The starting design is a nanobody that rests its CDR2 and CDR3 loops against the helices and neighbouring strand of its target, an addiction module antitoxin from Bacillota.

Starting design: QVQLQESGGGLVQAGGSLRLSCAASGRTSSIFATGWYRQAPGKEREFVATILYFGLALYADSVKGRFTISRDNAKNTVYLQMNSLKPEDTAVYYCAAKLKSRYITISVFPENWDYWGQGTQVTVSS

Target: MKMKYRIEYEKSCVKYLKKLDKNTQIRIINAINQLPFGDIKRLQGSTEDYRLRVGQYRVIFSRYEEELLVKIIQISPRGQIYK

Folding the sequences together gives this model.
């Protein structure tokens, strides 16, 4: 049985996406829409929080199974050196 | 409230082109995204394309490279240009709108859309 998750973005994530080039926006959004498939890893010390890697970016998301909900919390470059 | 009206459907031969229109009225400034879906007899409603309020377009793999979604803000109308049509594209095409809300959704699933048009038939003959 296929379960459908509602994917909700924090407003700051949408603002960040709008700063990126269109091809990068599309790659990140498509990867998010394929969750939970992808390069994901559960964050240490968390039961709901994960990291999705998309090229040179990472996406922090929370997964709530009872609500069938994924919340996109943060999108940022991989590695802190890019600051 | 938002009302959506599709137009531009019809009968076309394989390899041909059609342009569908989705005219929006009412509180159109509240629209976050407009999308196109299609439903063939006996099948579930299938995502085709969406355009977000800031201009980004997304497509289903089955139509990528053949279909183009665009928007005319002055006319509050979203278009779906369908080229290189195949008999498999035969379906009722529905326009959908997602309103701006506290929670921002960028979704390909039909359950996440707030308003739907009545549909327009596209028939592609072999």

All structures and outcomes described here are computed, and none is measured. Residues are numbered sequentially along each chain, without an antibody numbering scheme.

In the binder's CDR2, Y53 hydrogen-bonds to target K18, and F54 lies against the same lysine. Binder L56 sits among target K22, Q25 and I26, with binder L58 also meeting I26. In CDR3, I104 pairs its backbone with that of target Y9 and contacts target Y9, K11 and V14. Binder Y103 meets target E8, and binder I106 lies against target Y9 and I29. Binder F109 and E111 both reach target K4, the glutamate through a salt bridge.

Every replacement is made in the binder. Each variant is built on and compared with the baseline, the best design so far.

What does F54W, a larger aromatic ring in CDR2, do?

Prediction: Predicted affinity rises sharply. Phenylalanine contacts only target K18, whereas tryptophan also reaches V14 and hydrogen-bonds to Q25. The indole's broader face and NH donor probably suit this partly polar helical surface. The backbone of binder I106 also gains a hydrogen bond to target N33. This variant becomes the baseline.

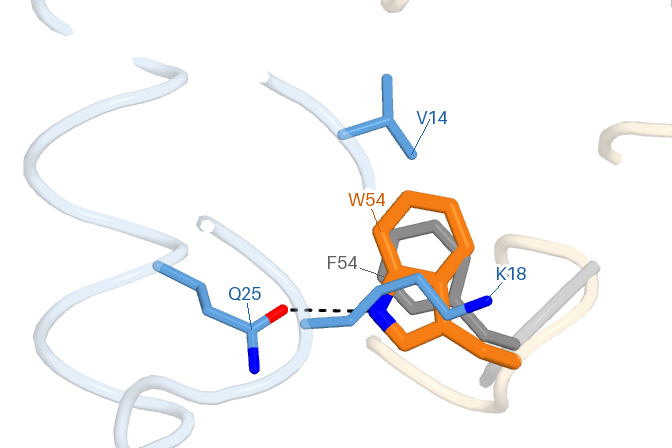
F54W beside target V14, K18 and Q25, with the old side chain in gray, the new one in orange and target residues in blue. Dashes in these pictures mark polar contacts in a single prediction; the text counts only contacts that most of the models share.

How does Y53R+S107T, one replacement in each loop, compare?

Prediction: Predicted affinity is about the same. Arginine gives up the tyrosine's hydrogen bond to target K18 and finds no lasting partner, while threonine, like serine, only grazes target N33. The backbone bond from binder I106 to N33 also goes. The contacts do not explain why these losses cost so little. The baseline stays.

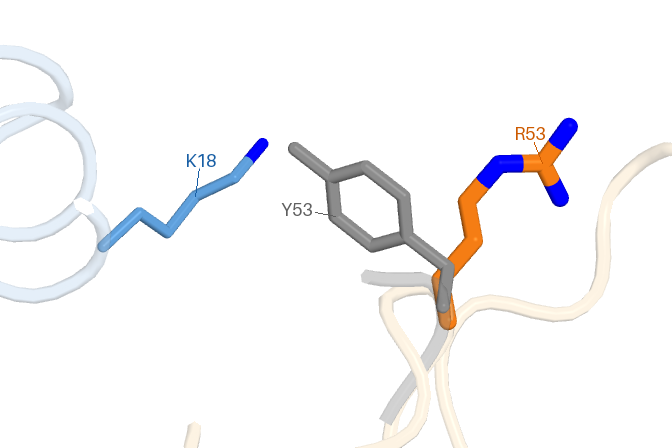
Y53R beside target K18.

What if I106Y puts an aromatic ring in the middle of CDR3?

Prediction: The calculation has no clear preference. Tyrosine keeps the contact with target I29 and pairs its backbone with target I7, but loses the packing against Y9 and the bond to N33. Binder T105 trades a hydrogen bond to target I7 for contact with E8, and binder F109 reaches target K2. Gains and losses may cancel, and I106 is retained.

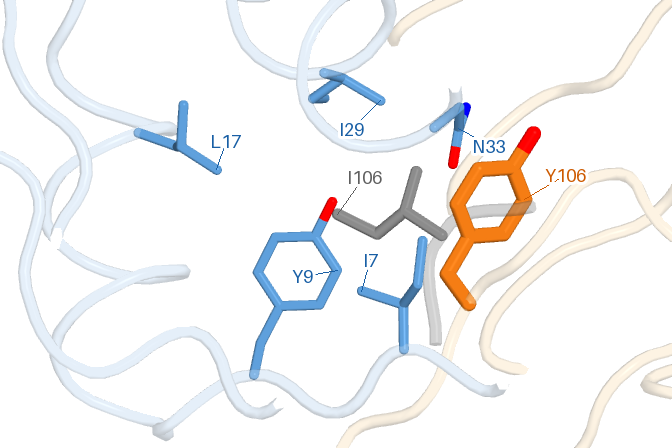
I106Y among target I7, Y9, L17, I29 and N33.

Does removing a side chain with S107G matter?

Prediction: This variant is expected to be a stronger binder. Both serine and glycine merely brush target N33, so the contacts offer no explanation. Glycine may let the loop adopt a more comfortable backbone shape. G107 joins W54 in the baseline.

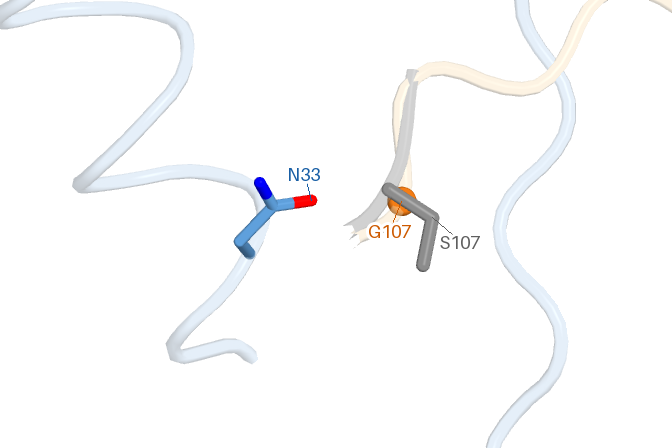
S107G next to target N33.

What happens when L56W enlarges another CDR2 side chain?

Prediction: Predicted affinity falls steeply. Leucine nestles against target K22, Q25 and I26, but with tryptophan the binder cannot be placed reliably. The ring may fit poorly against this stretch of helix. Leucine stays.

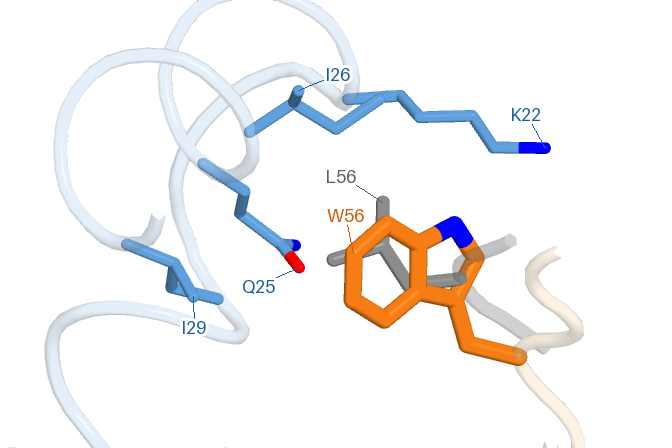
L56W with target K22, Q25, I26 and I29.

And A57E, which adds a negative charge next door?

Prediction: Expected binding is essentially unchanged. Glutamate, like alanine, only skims target I26, which suggests a position at the margin of the interface. The replacement is not kept.

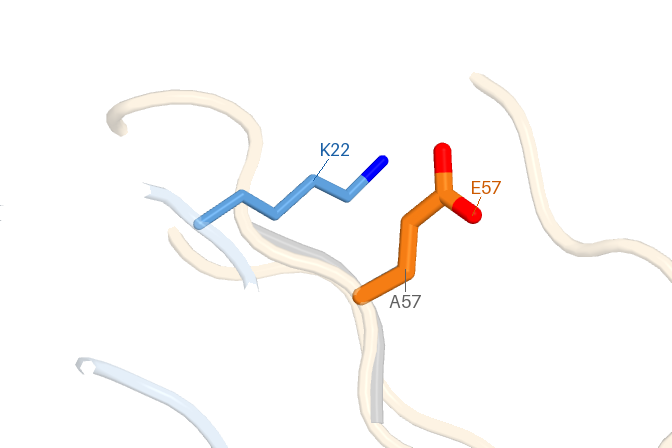
A57E near target K22.

How does L56Y, with a single ring and a hydroxyl, fare?

Prediction: It is strongly disfavored by the calculation. Leucine's contacts with target K22, Q25 and I26 give way to an uncertain binding arrangement. A flat, rigid ring seems a poor substitute for a compact branched chain, and the baseline holds.

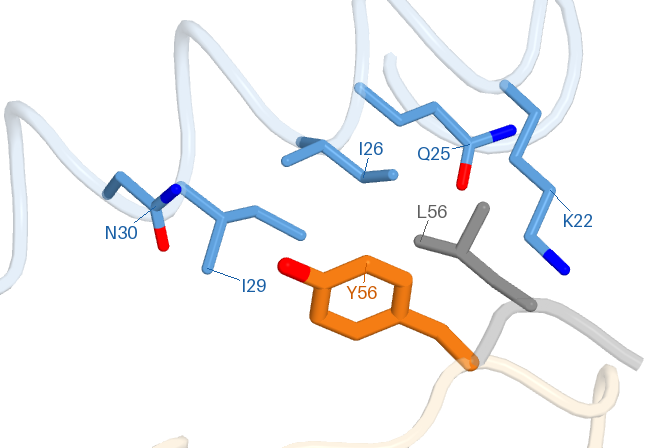
L56Y with target K22, Q25, I26, I29 and N30.

What follows when I106H+V108S makes CDR3 more polar?

Prediction: The pair is predicted to weaken binding greatly. Histidine loses the isoleucine's packing against target Y9 and I29 and its backbone bond to N33, which it now scarcely reaches. Serine loses the valine's faint touch on N33. The binder shifts, and its I104 leaves target K11. Lost hydrophobic contact is a likely cause, though the two replacements cannot be separated. Neither is kept.

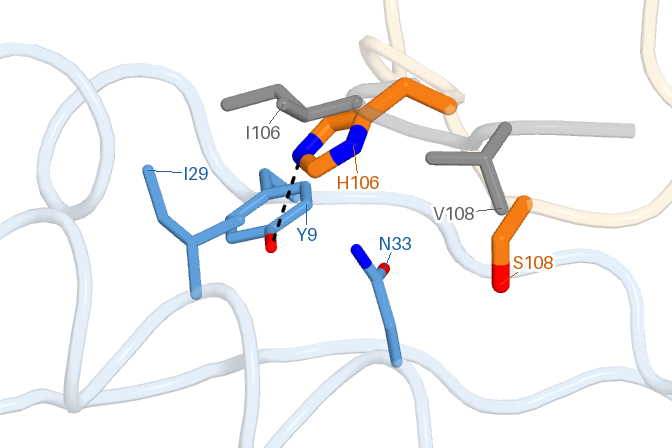
I106H+V108S with target Y9, I29 and N33.

What about adding bulk to both loops with A57V+G107F?

Prediction: Predicted affinity is much lower. Valine still only grazes target I26, and phenylalanine target N33. Elsewhere, binder L58 gains contact with target I29, but binder I104 loses its packing against target Y9 and binder I106 its bond to target N33. The bulk may disturb the seating of CDR3, although neither replacement can be singled out. The baseline is unchanged.

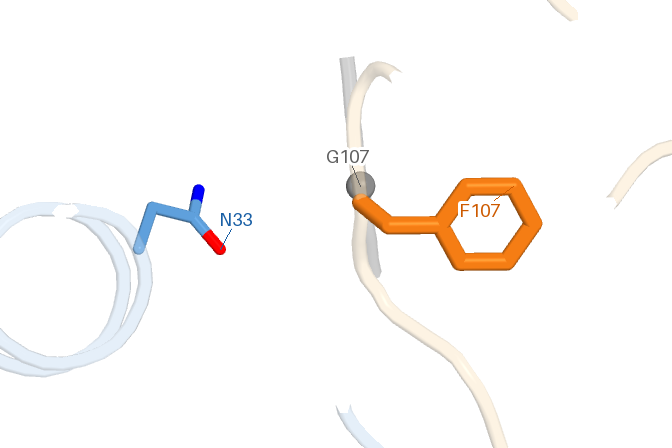
G107F next to target N33.

Where does V108P+F109D, a proline followed by an acid, lead?

Prediction: The pair is favored by the calculation. Proline settles against target N33, which valine hardly reaches. Binder F109 has no lasting contact in the current baseline, whereas aspartate lies against target K4. Proline may stiffen the loop and the acid may suit the lysine's charge, but their shares are unknown. The backbone bond from binder I106 to target N33 disappears, so it seems dispensable. Both replacements enter the baseline.

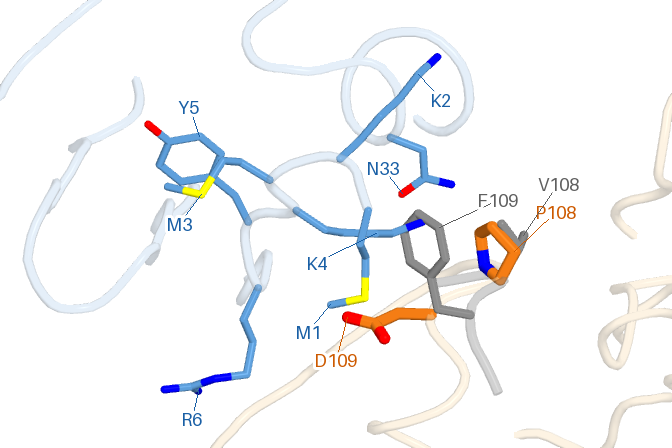
V108P+F109D with target M1 through R6 and N33.

How does L56Y behave on this updated baseline?

Prediction: The variant is expected to be a far weaker binder. Once more, leucine's fit against target K22, Q25 and I26 is replaced by no dependable placement. The changes in CDR3 apparently do nothing to accommodate the ring, so L56 remains.

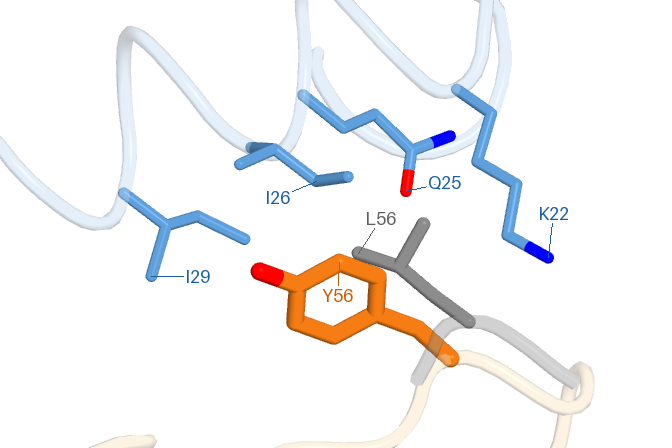
L56Y with target K22, Q25, I26 and I29.

Does moving a side-chain branch with I104L make a difference?

Prediction: Predicted affinity falls. Leucine preserves the backbone pairing with target Y9 and the contacts with K11 and V14, but no longer packs against Y9. Isoleucine's branch close to the backbone probably supplies that fit, and it is retained.

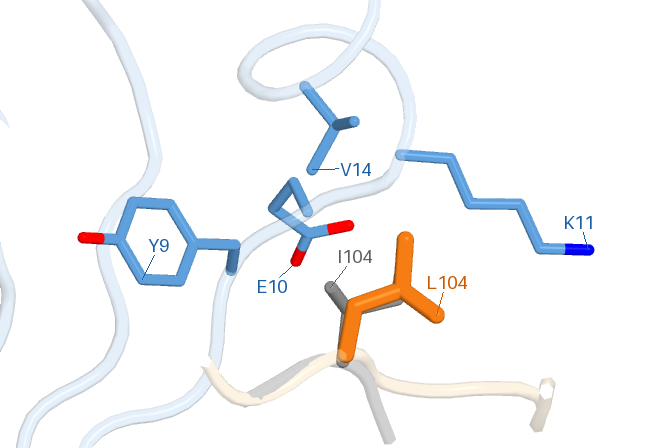
I104L among target Y9, E10, K11 and V14.

What does T105Y do alongside the target's strand?

Prediction: It is predicted to weaken binding. Threonine lightly touches target I7 and E8, while tyrosine lies across R6, I7 and E8 and hydrogen-bonds to R6. These added contacts do not explain the result. Perhaps threonine better supports the loop's local shape. It stays in the baseline.

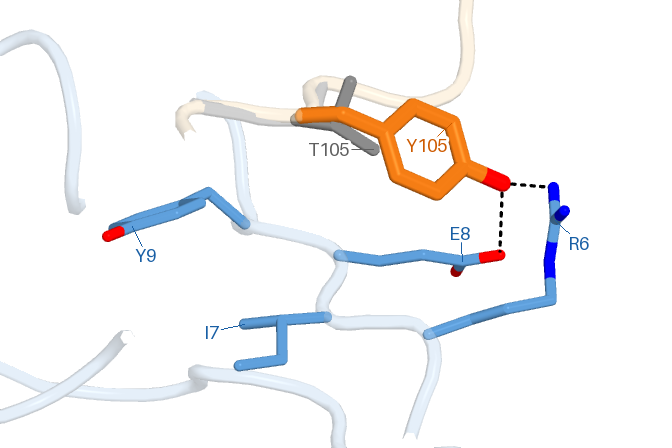
T105Y along target R6, I7, E8 and Y9.

How does the design respond to L56D+P108H?

Prediction: Computed affinity drops a long way. In the baseline, leucine contacts target K22, Q25 and I26 and proline contacts target N33, but the variant has no trustworthy pose. Pressing a charge against nonpolar I26 could be costly, though the histidine may also contribute. Both are set aside.

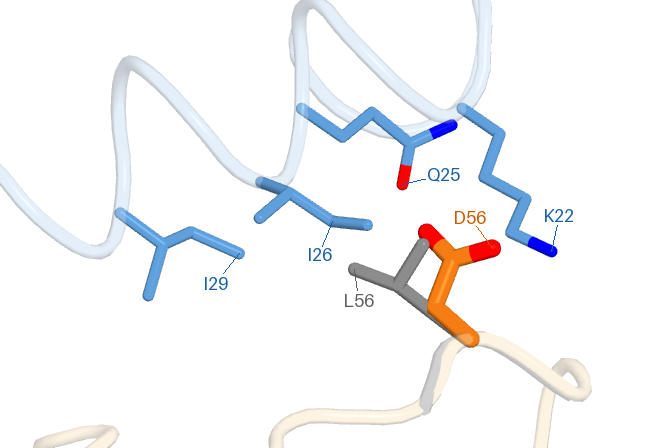
L56D, with the variant laid onto the earlier design's pose, beside target K22, Q25, I26 and I29.

What is the effect of trimming one carbon with I106V?

Prediction: Predicted affinity is far lower. Valine loses the packing against target Y9 and I29 and only brushes N33, while binder I104 loses target K11. Since tyrosine is tolerated here and still touches I29, reach may matter more than exact shape. I106 is kept.

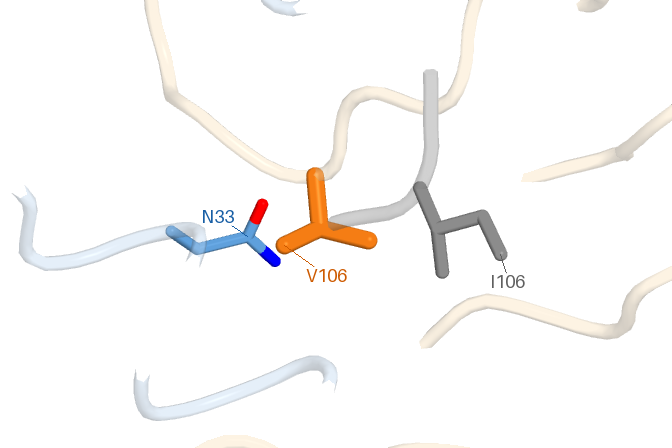
I106V near target N33, with the old binder laid onto the new pose.

What does Y53R do on its own?

Prediction: It is disfavored by the calculation. The hydrogen bond to target K18 is replaced by a positive charge close to that lysine, suggesting repulsion. The earlier Y53R+S107T variant, neutral on a different baseline, shows no such close approach, so the cost may depend on context. Tyrosine remains.

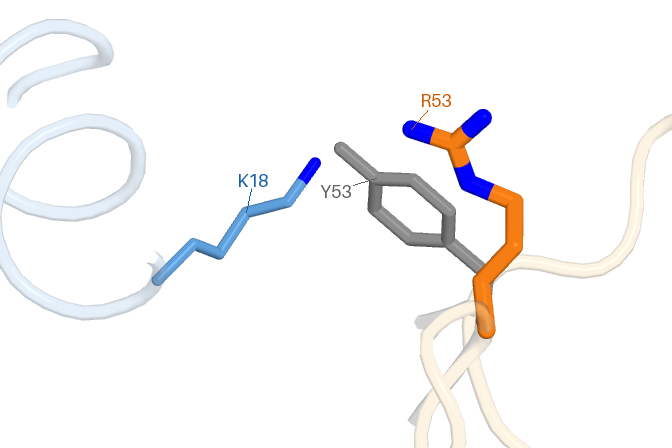
Y53R beside target K18.

And if I104H brings a polar ring to the strand pairing?

Prediction: A weaker binder is expected. Like leucine, histidine keeps the backbone bond to target Y9 and the contacts with K11 and V14, yet loses the packing against Y9. The shared loss supports the idea that this contact matters. The baseline keeps I104.

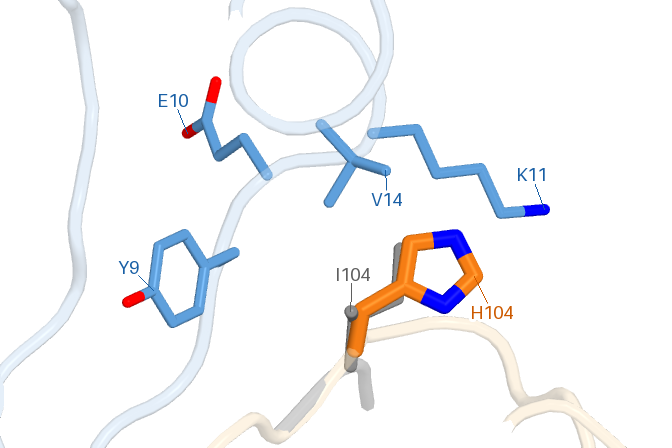
I104H among target Y9, E10, K11 and V14.

What comes of removing a methyl group with T105S?

Prediction: Predicted affinity hardly moves. Serine skims target I7 and Y9 where threonine skims I7 and E8. Binder D109 also loses its contact with target K4, which suggests that this contact contributes little alone. The baseline stands.

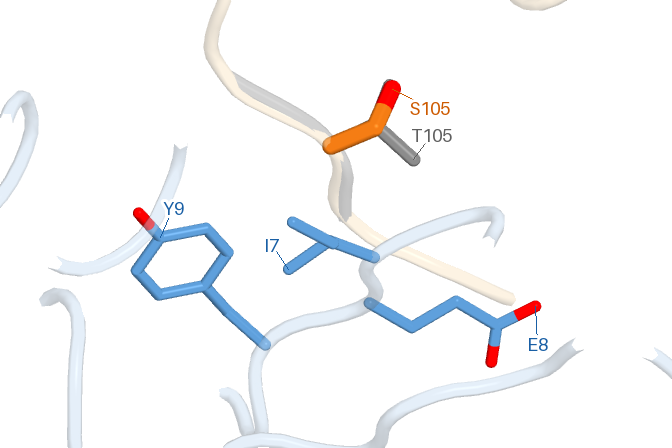
T105S along target I7, E8 and Y9.

The best design overall carries F54W+S107G+V108P+F109D. Its interface is modelled with confidence, and its predicted affinity is far higher than that of the start.

Final design: QVQLQESGGGLVQAGGSLRLSCAASGRTSSIFATGWYRQAPGKEREFVATILYWGLALYADSVKGRFTISRDNAKNTVYLQMNSLKPEDTAVYYCAAKLKSRYITIGPDPENWDYWGQGTQVTVSS

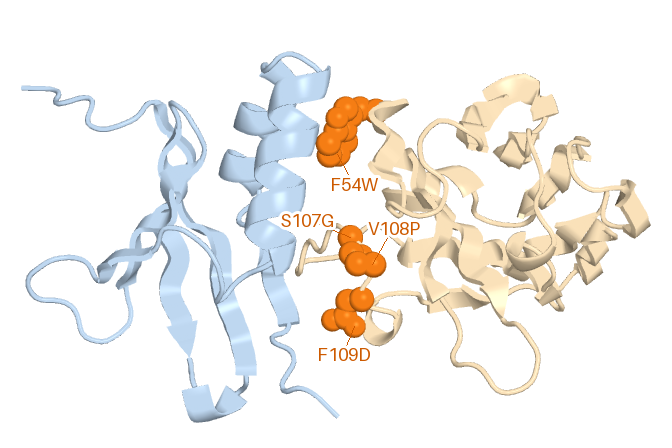
The whole final complex, with the target in pale blue, the binder in pale orange and the side chains that differ from the start as orange spheres.

Against this target, the predictions favor closely fitted hydrophobic side chains supported by hydrogen bonds. In the binder's CDR2, that means tryptophan at 54 to span target V14, K18 and Q25, leucine at 56 against the helix bearing target I26, and tyrosine at 53 to bond with target K18. In CDR3, they favor isoleucine at 104 to pair with and lie against target Y9, and a side chain at 106 that reaches target I29, as isoleucine and tyrosine do. Around these anchors, they prefer a small residue at 105, glycine at 107, and proline with aspartate at 108 and 109, a pair assessed only together.

The calculations argue against aromatic rings at binder positions 56 and 105, valine at 106, leucine or histidine at 104, and a positive charge close to target K18. Aspartate at 56, histidine at 106 and phenylalanine at 107 are also suspect, though each appears only alongside another replacement.